# Nanobody binding to a cysteine-rich CPCC domain protein

The target is a cysteine-rich CPCC domain-containing protein from Bacillota.

Target sequence: MKKRRKLYLPDNNCSNLSEETEVVGNAPCPCCEFFTIPNDGDALAYICPVCFWEIDFFIQSEKETSDQNHGLSLSGARNNYIKYGAVMPELKIYCRSPKESEFPRK

Starting nanobody, numbered sequentially: QVQLVESGGGSVQAGGSLRLSCAASGSTFSIYVFGWFRQAPGKEREGVAALYTSDGRTYYANSVKGRFTVSLDNAKNTVYLQMNSLKPEDTALYYCAAVVPRDPDGPPRYYNQYWGQGTQVTVSA

The two are predicted to dock like this:
Amino acid sequence: MKKRRKLYLPDNNCSNLSEETEVVGNAPCPCCEFFTIPNDGDALAYICPVCFWEIDFFIQSEKETSDQNHGLSLSGARNNYIKYGAVMPELKIYCRSPKESEFPRK
Amino acid sequence: QVQLVESGGGSVQAGGSLRLSCAASGSTFSIYVFGWFRQAPGKEREGVAALYTSDGRTYYANSVKGRFTVSLDNAKNTVYLQMNSLKPEDTALYYCAAVVPRDPDGPPRYYNQYWGQGTQVTVSA
Repeated sequence: MKKRRKLYLPDNNCSNLSEETEVVGNAPCPCCEFFTIPNDGDALAYICPVCFWEIDFFIQSEKETSDQNHGLSLSGARNNYIKYGAVMPELKIYCRSPKESEFPRK
Repeated sequence: QVQLVESGGGSVQAGGSLRLSCAASGSTFSIYVFGWFRQAPGKEREGVAALYTSDGRTYYANSVKGRFTVSLDNAKNTVYLQMNSLKPEDTALYYCAAVVPRDPDGPPRYYNQYWGQGTQVTVSA
């Protein structure tokens, strides 16, 4: 019997979480470059809240497709972010703007 | 709310095998991903393997593909790393990690990451 695949589909707009549970980024997202990634980038499967790139430790180049990212390569995701504001156009509605603290010149 | 305890480390000659275990306790039904990482002295920590609990997908670093296998025993909440054909360069402190999303039905956009204290693997030439 085929295993049922779960897809990430947010139920509604993401509400702001309490400060005690908020993730604090300290490393740049490979796709959008804002400092949204926690643990100095060592954040297994973490999804960047600005562009929706999921951290993938196992792709070896910008051109290698990432199954964690719907078959997108990092280079494809970067181009999509520039064009649409997210790694995929349909994910834009779930993205938020980067916080002041997430800009690289902080 | 998740505790991870690694075991199964030790010393072995090159070409040998070891099986690491990582027993998870606490709020384990919400674990989205188990990961194995390693850190050799004076080097950066690197990802070794990952297993996604939703569909059993596995991923490996190129340096261990074909030699290492990650697996999960759901009944025991224990993830394993079977390490075959060990090489001296596999010598490192091995850590288990678990990712728990804040939304139990989705991938982690807001999440907690838990780590064990590590288990040492030493491979002699």

All structures and binding effects described here are computed, not measured.

## CDR1, CDR2 and the region around target Leu44

With Val33Phe/Phe34Gln/Asp55Thr in the binder, predicted affinity is essentially unchanged. The larger Phe33 in CDR1 keeps valine's contact with target Leu44 and also reaches Ala45, while neither Gln34 nor Thr55 engages the target. The extra contact brings no net gain, so the starting design remains the reference.

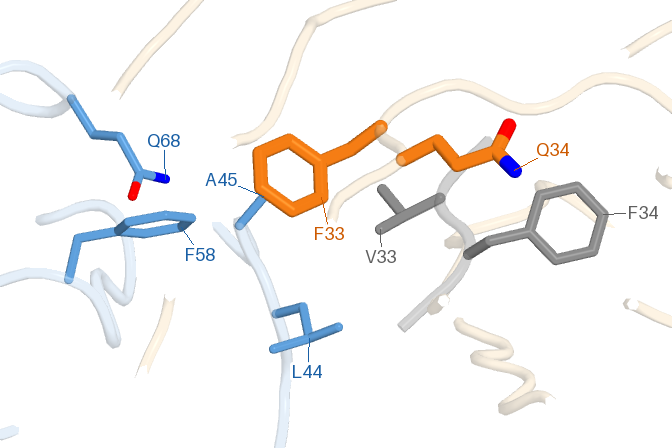
Val33Phe/Phe34Gln near target Leu44 and Ala45, with old side chains gray, new ones orange and target residues blue. The close-ups each come from a single predicted structure, whose polar contacts are dashed; a bond that most other predictions lack is treated as absent in the text.

Gly35Glu/Tyr52Glu/Tyr110Trp is predicted to impair binding, and the mutant cannot be placed reliably on the target. In the reference, binder Gly35 grazes target Leu44, Tyr110 grazes Val23, and Tyr52 in CDR2 touches Ala45 and hydrogen-bonds to Glu54 and Gln68. Glutamates beside a leucine and an acidic residue are plausibly unfavorable.

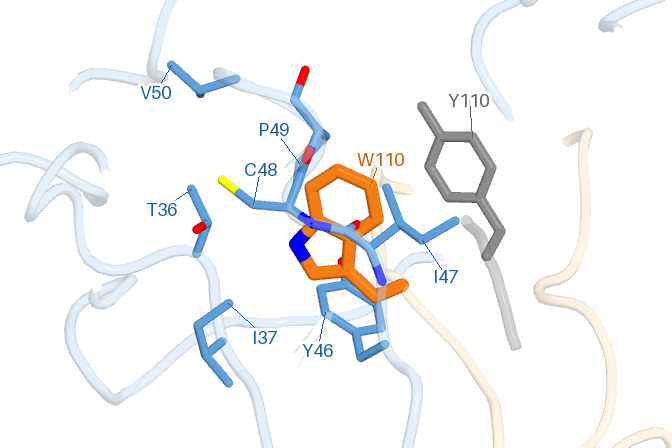
Tyr110Trp overlaid on the reference pose, near target Tyr46, Ile47 and Pro49.

For Phe34Leu/Ala50His/Tyr111Thr, predicted affinity decreases, again without a dependable binding geometry. Histidine may crowd the place where binder Ala50 meets target Phe58, and threonine lacks the ring that Tyr111 in CDR3 lays against target Tyr46.

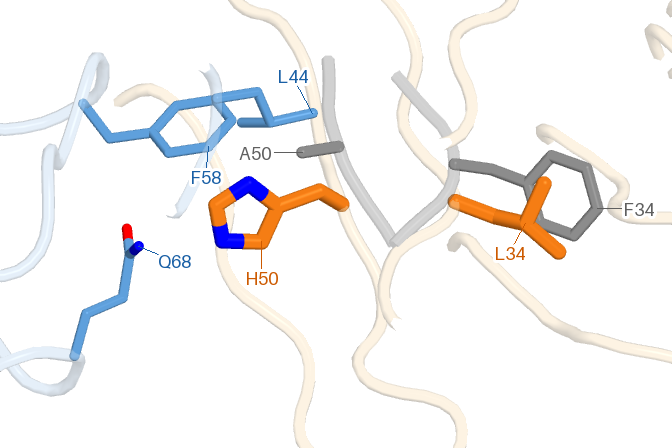
Ala50His/Phe34Leu with target Leu44, Phe58 and Gln68.

Tyr59Phe in CDR2 leaves predicted affinity about level. The ring still lies against target Phe58 and Gln68 and now also meets Asp67. The hydroxyl appears dispensable in this background, and the reference keeps tyrosine.

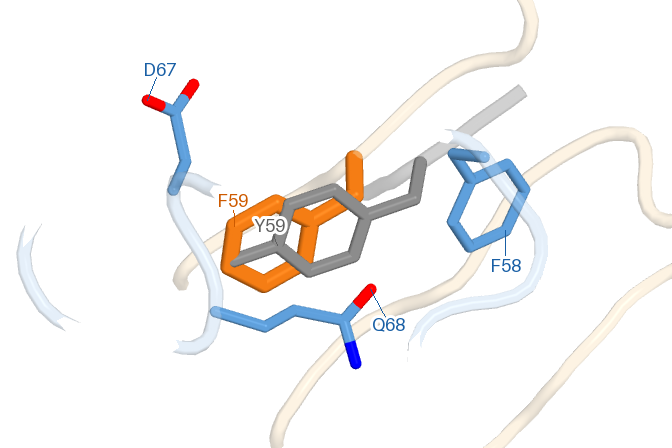
Tyr59Phe with target Phe58, Asp67 and Gln68.

Predicted affinity decreases with Gly35Ser/Tyr59Gly/Tyr111Lys, and the model of the complex is uncertain. The binder gives up two rings, one against target Phe58 and Gln68 and one against Tyr46, which may cost it much of its nonpolar contact.

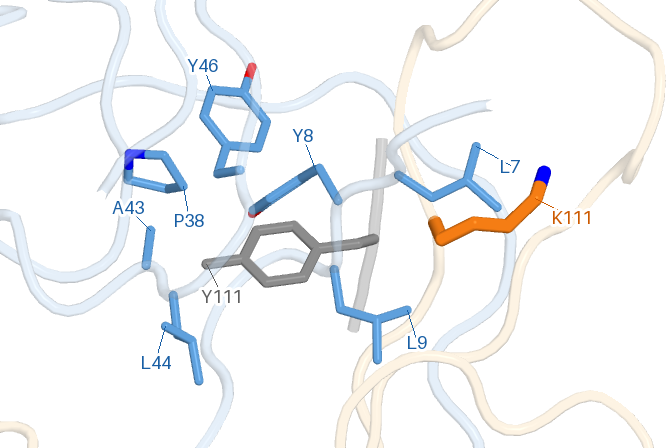
Tyr111Lys near target Ala43, Leu44 and Tyr46.

Arg57Phe has no appreciable effect on predicted binding. Arg57 in CDR2 has no lasting partner, whereas phenylalanine rests against target Lys3, Arg4 and Arg5. Aromatic rings often pair well with basic side chains, but these contacts bring no advantage and the replacement is dropped.

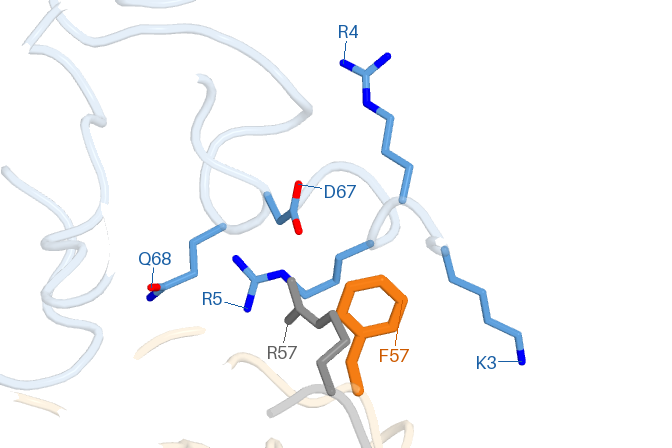
Arg57Phe with target Lys3, Arg4 and Arg5.

Asp55Met/Tyr59Ile/Tyr111Phe is predicted to impair binding and yields no trustworthy arrangement of the complex. Binder Asp55 has no regular target contact, so suspicion falls on the lost ring beside target Phe58 or the altered one beside Tyr46.

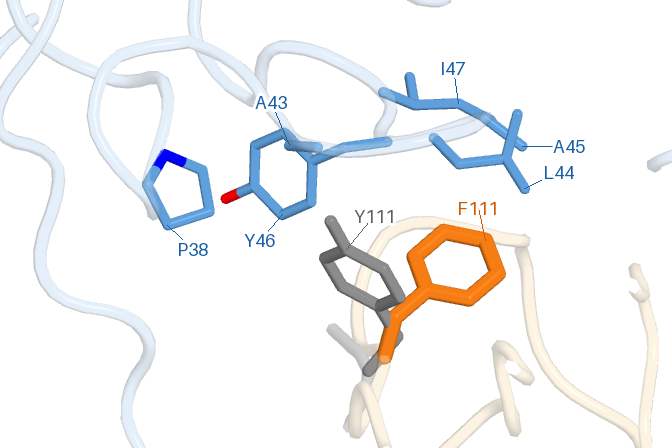
Tyr111Phe overlaid on the reference pose, near target Ala43, Leu44 and Tyr46.

## CDR3 and the target loops it faces

With Val33Ala/Pro101Arg/Arg109Glu, predicted affinity increases, and this mutant becomes the reference. The binder settles differently, with Ala33 only brushing target Leu44 and Ala45. In CDR3, Glu109 forms a backbone-to-backbone hydrogen bond with target Val23, where arginine only skimmed Tyr46. Arg101, like the proline, has no consistent partner here. The new bond does not use the glutamate side chain, so the gain may reflect loop positioning, and no single replacement can be credited.

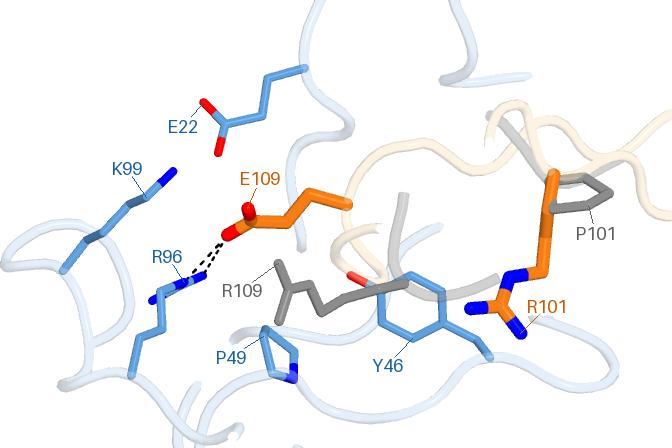
Arg109Glu/Pro101Arg near target Glu22, Tyr46 and Arg96, with the old binder overlaid on the new pose.

Tyr59His/Arg102Pro/Tyr111Arg is predicted to impair binding. In the reference, binder Tyr111 sits among target Pro38, Ala43 and Tyr46 and hydrogen-bonds to the Leu44 backbone. The mutant binds in a different orientation, with Arg111 touching only target Asn39 and His59 losing Phe58. Pro102 picks up target Thr21 and Val23, apparently too little to compensate.

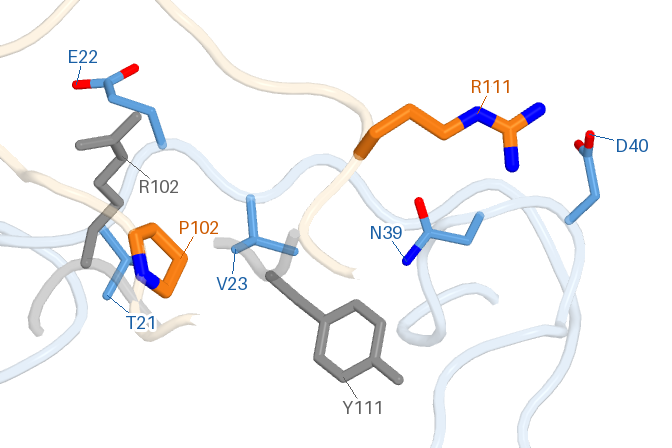
Tyr111Arg/Arg102Pro near target Thr21, Val23 and Asn39, with the old binder overlaid on the new pose.

Pro104Tyr is predicted to improve binding and is carried forward. Neither residue at this CDR3 position holds a contact with the target, but the binder moves and its Pro107 gains target Pro49 and Phe52. The benefit is probably indirect, perhaps because removing a proline lets the loop take another shape.

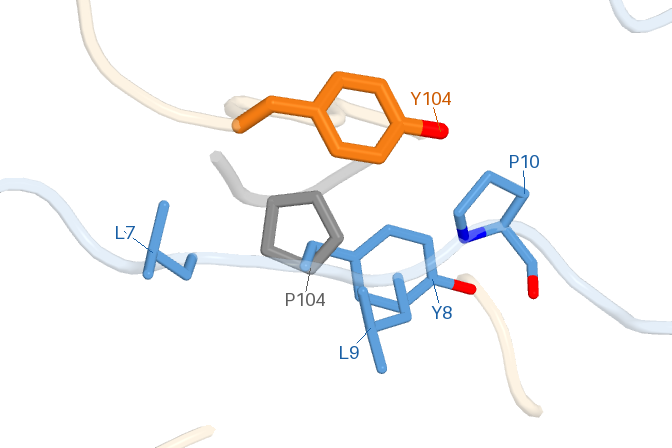
Pro104Tyr near target Leu7 to Pro10, with the old binder overlaid on the new pose.

Predicted affinity increases with Arg57Lys/Arg102Tyr/Pro107Val, which becomes the reference. Binder Tyr102 lies against target Leu9 and Pro10, nonpolar partners suited to a ring, whereas arginine touched Tyr8. Val107 trades target Pro49 and Phe52 for Tyr94, and Lys57 remains unengaged. As the binder resettles, its Phe37 and Arg45 close on target Asp42, and its Tyr52 loses Ala45 and Glu54. The share of each replacement is unresolved.

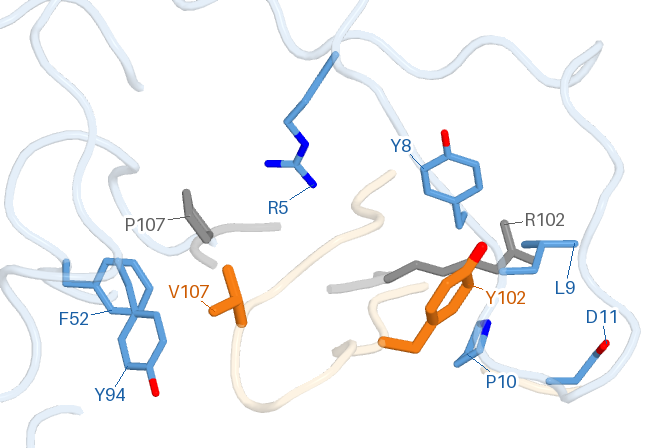
Arg102Tyr/Pro107Val with target Tyr8, Leu9, Pro10 and Tyr94.

## The binder's tyrosines and the surface from target Ala43 to Gln68

Tyr52Phe/Arg101Tyr/Tyr111Phe is predicted to impair binding severely. In the current reference, binder Arg101 forms a salt bridge with target Glu54, hydrogen-bonds to the Ala45 backbone and touches Ile47. Tyrosine loses all of these and meets target Leu7 and Tyr46 instead. Phe111 lacks the hydrogen bond to the target's Leu44 backbone, and Phe52 moves from target Gln68 to Arg5 and Ala45. Ring contacts seem a poor substitute for these polar links.

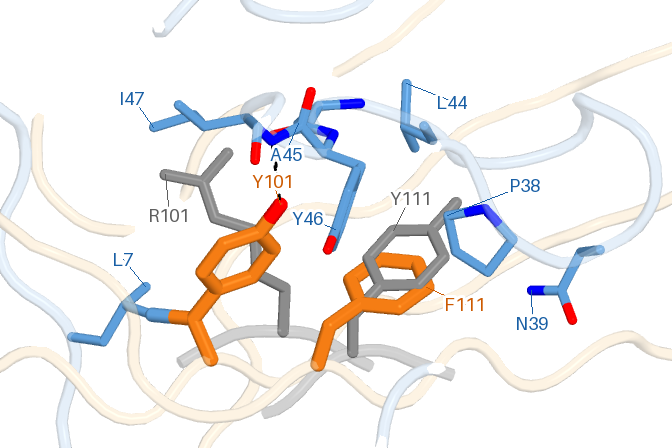
Tyr111Phe/Arg101Tyr with target Leu7, Leu44, Ala45 and Tyr46.

With Tyr110Phe, predicted affinity holds steady. The CDR3 ring switches from target Thr21 to Tyr8, suggesting that this position needs neither its hydroxyl nor one particular partner. The reference retains tyrosine.

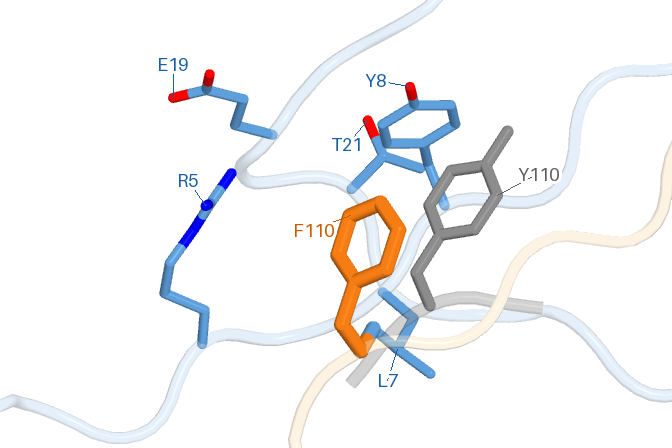
Tyr110Phe with target Tyr8 and Thr21.

Predicted affinity decreases for Tyr52Phe/Tyr102Arg/Tyr111Phe. Binder Arg102 gives up target Leu9 and Pro10 for glancing contacts with Ser15 and Leu17, and Phe52 exchanges Gln68 for Ala45. Phe111 stays against target Tyr46 but again lacks the bond to the Leu44 backbone. Any of these losses could contribute.

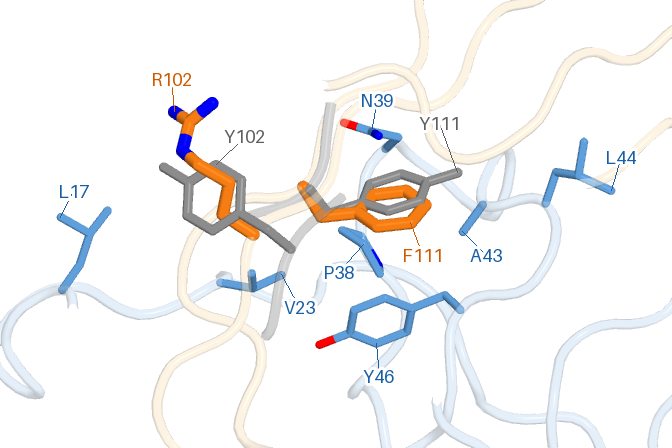
Tyr111Phe/Tyr102Arg near target Leu17, Leu44 and Tyr46, with the old binder overlaid on the new pose.

On its own, Tyr59Leu is predicted to impair binding. Binder Tyr59 now hydrogen-bonds to target Asp67 and Gln68 as well as touching Phe58. Leucine still meets Phe58 and Gln68 but makes neither bond, and a new salt bridge from binder Lys57 to Asp67 does not make up the deficit. Since phenylalanine is tolerated in the starting design, the flat ring may matter at least as much as the hydroxyl.

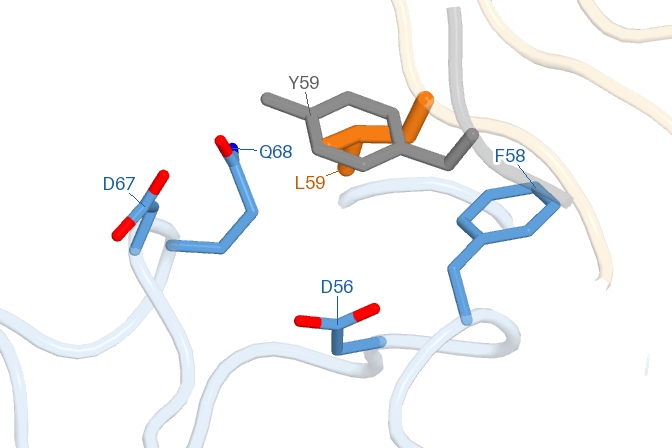
Tyr59Leu with target Phe58, Asp67 and Gln68.

Tyr32Asn/Tyr59Phe/Tyr111Lys brings a large decrease in predicted affinity, and no reliable complex emerges. It removes the CDR1 ring touching target Ala45, the hydroxyl beside Asp67 and Gln68, and the CDR3 ring beside Tyr46. Lysine is probably ill suited to that last, largely nonpolar site.

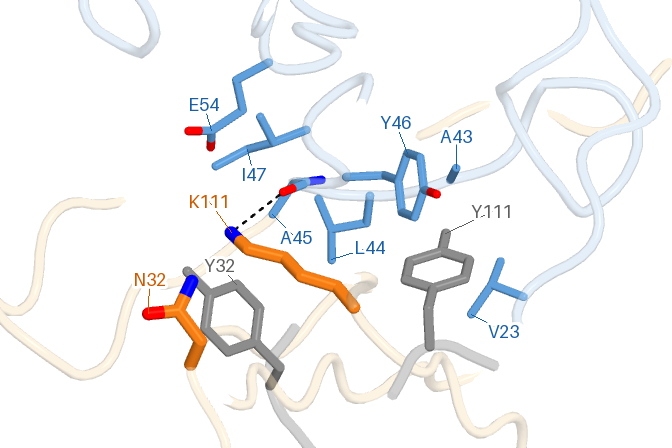
Tyr111Lys/Tyr32Asn near target Leu44, Ala45 and Tyr46.

## CDR3 around target Tyr46 and Ile47

With Arg101Ser/Asp103Tyr/Tyr111Trp, predicted affinity decreases sharply. Binder Trp111 keeps target Ala43, Tyr46 and the hydrogen bond to the Leu44 backbone, though it loses Val23. Tyr103, at a previously unengaged position, takes over Arg101's contacts with target Ala45 and Ile47. Neither it nor Ser101 can restore the salt bridge to Glu54, which points to that charge pair, although the bulkier tryptophan may also contribute.

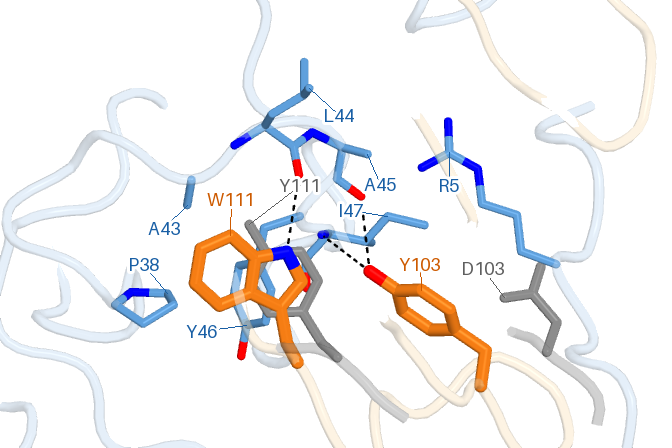
Tyr111Trp/Asp103Tyr with target Leu44, Ala45, Tyr46 and Ile47.

Tyr111Ser alone is predicted to impair binding. Serine only brushes target Tyr46, losing Val23, Ala43 and Leu44 along with the backbone hydrogen bond. Binder Phe37 and Arg45 also lose their close fit to target Asp42. A hydroxyl on a short side chain seems insufficient, and the tyrosine probably helps seat the whole binder.

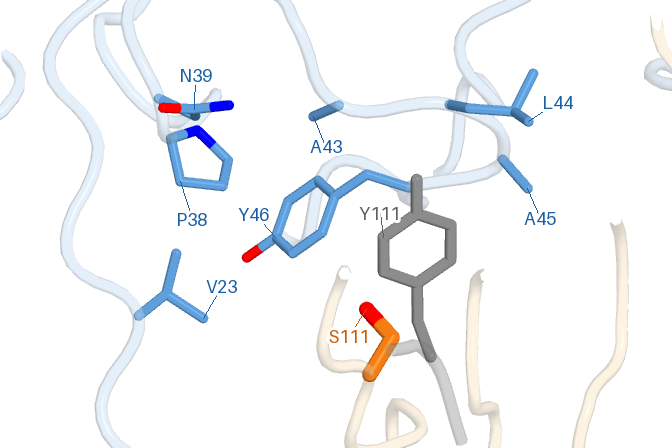
Tyr111Ser with target Val23, Ala43, Leu44 and Tyr46.

Predicted affinity decreases with Arg101Glu/Val107Leu/Pro108Glu. Binder Glu101 and Glu108 form salt bridges with target Arg4 and Arg5, respectively. In exchange, position 101 loses target Ala45, Ile47 and Glu54, position 108 loses Ile47 and Phe52, and Leu107 leaves Tyr94. The acids appear to draw CDR3 toward the target's basic N-terminus at the expense of better contacts.

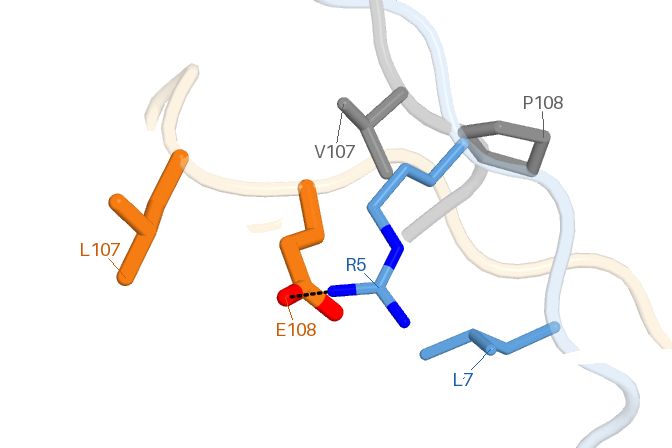
Pro108Glu/Val107Leu near target Arg5 and Leu7, with the old binder overlaid on the new pose.

## The whole interface

The best design carries Val33Ala/Arg57Lys/Pro101Arg/Arg102Tyr/Pro104Tyr/Pro107Val/Arg109Glu. Its predicted affinity is far higher than that of the starting design, and its interface is modelled with confidence.

Final sequence: QVQLVESGGGSVQAGGSLRLSCAASGSTFSIYAFGWFRQAPGKEREGVAALYTSDGKTYYANSVKGRFTVSLDNAKNTVYLQMNSLKPEDTALYYCAAVVRYDYDGVPEYYNQYWGQGTQVTVSA

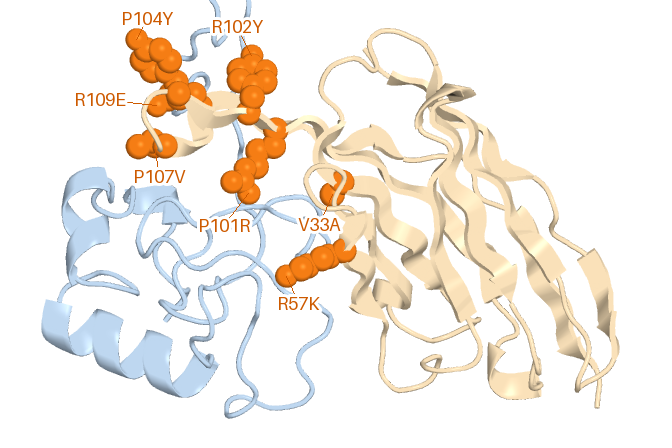
The final complex, with the target pale blue, the binder pale orange and side chains that differ from the start as orange spheres.

The predictions favor a binder that surrounds target Leu44 with small or medium nonpolar side chains, here Ala33, Ala50 and Val99, while framework Phe37 meets target Phe57 and framework Arg45 pairs with Asp42. They favor tyrosine at binder position 111, where it fits against target Val23, Ala43 and Tyr46 and bonds to the Leu44 backbone, and an aromatic ring at 59 for target Phe58, Asp67 and Gln68.

Elsewhere in CDR3, they favor Arg101 facing target Glu54, Tyr102 against Leu9 and Pro10, Val107 beside Tyr94 and Pro108 against Ile47 and Phe52, although none of these is tested alone. Tyrosine is preferred to proline at binder position 104, apparently for the loop's shape.

Replacements to avoid are those that remove the ring at binder position 59, Tyr111 or the charge of Arg101. New contacts with the target's basic N-terminus bring no predicted gain in these mutants, and are a poor exchange for the surface around Leu44.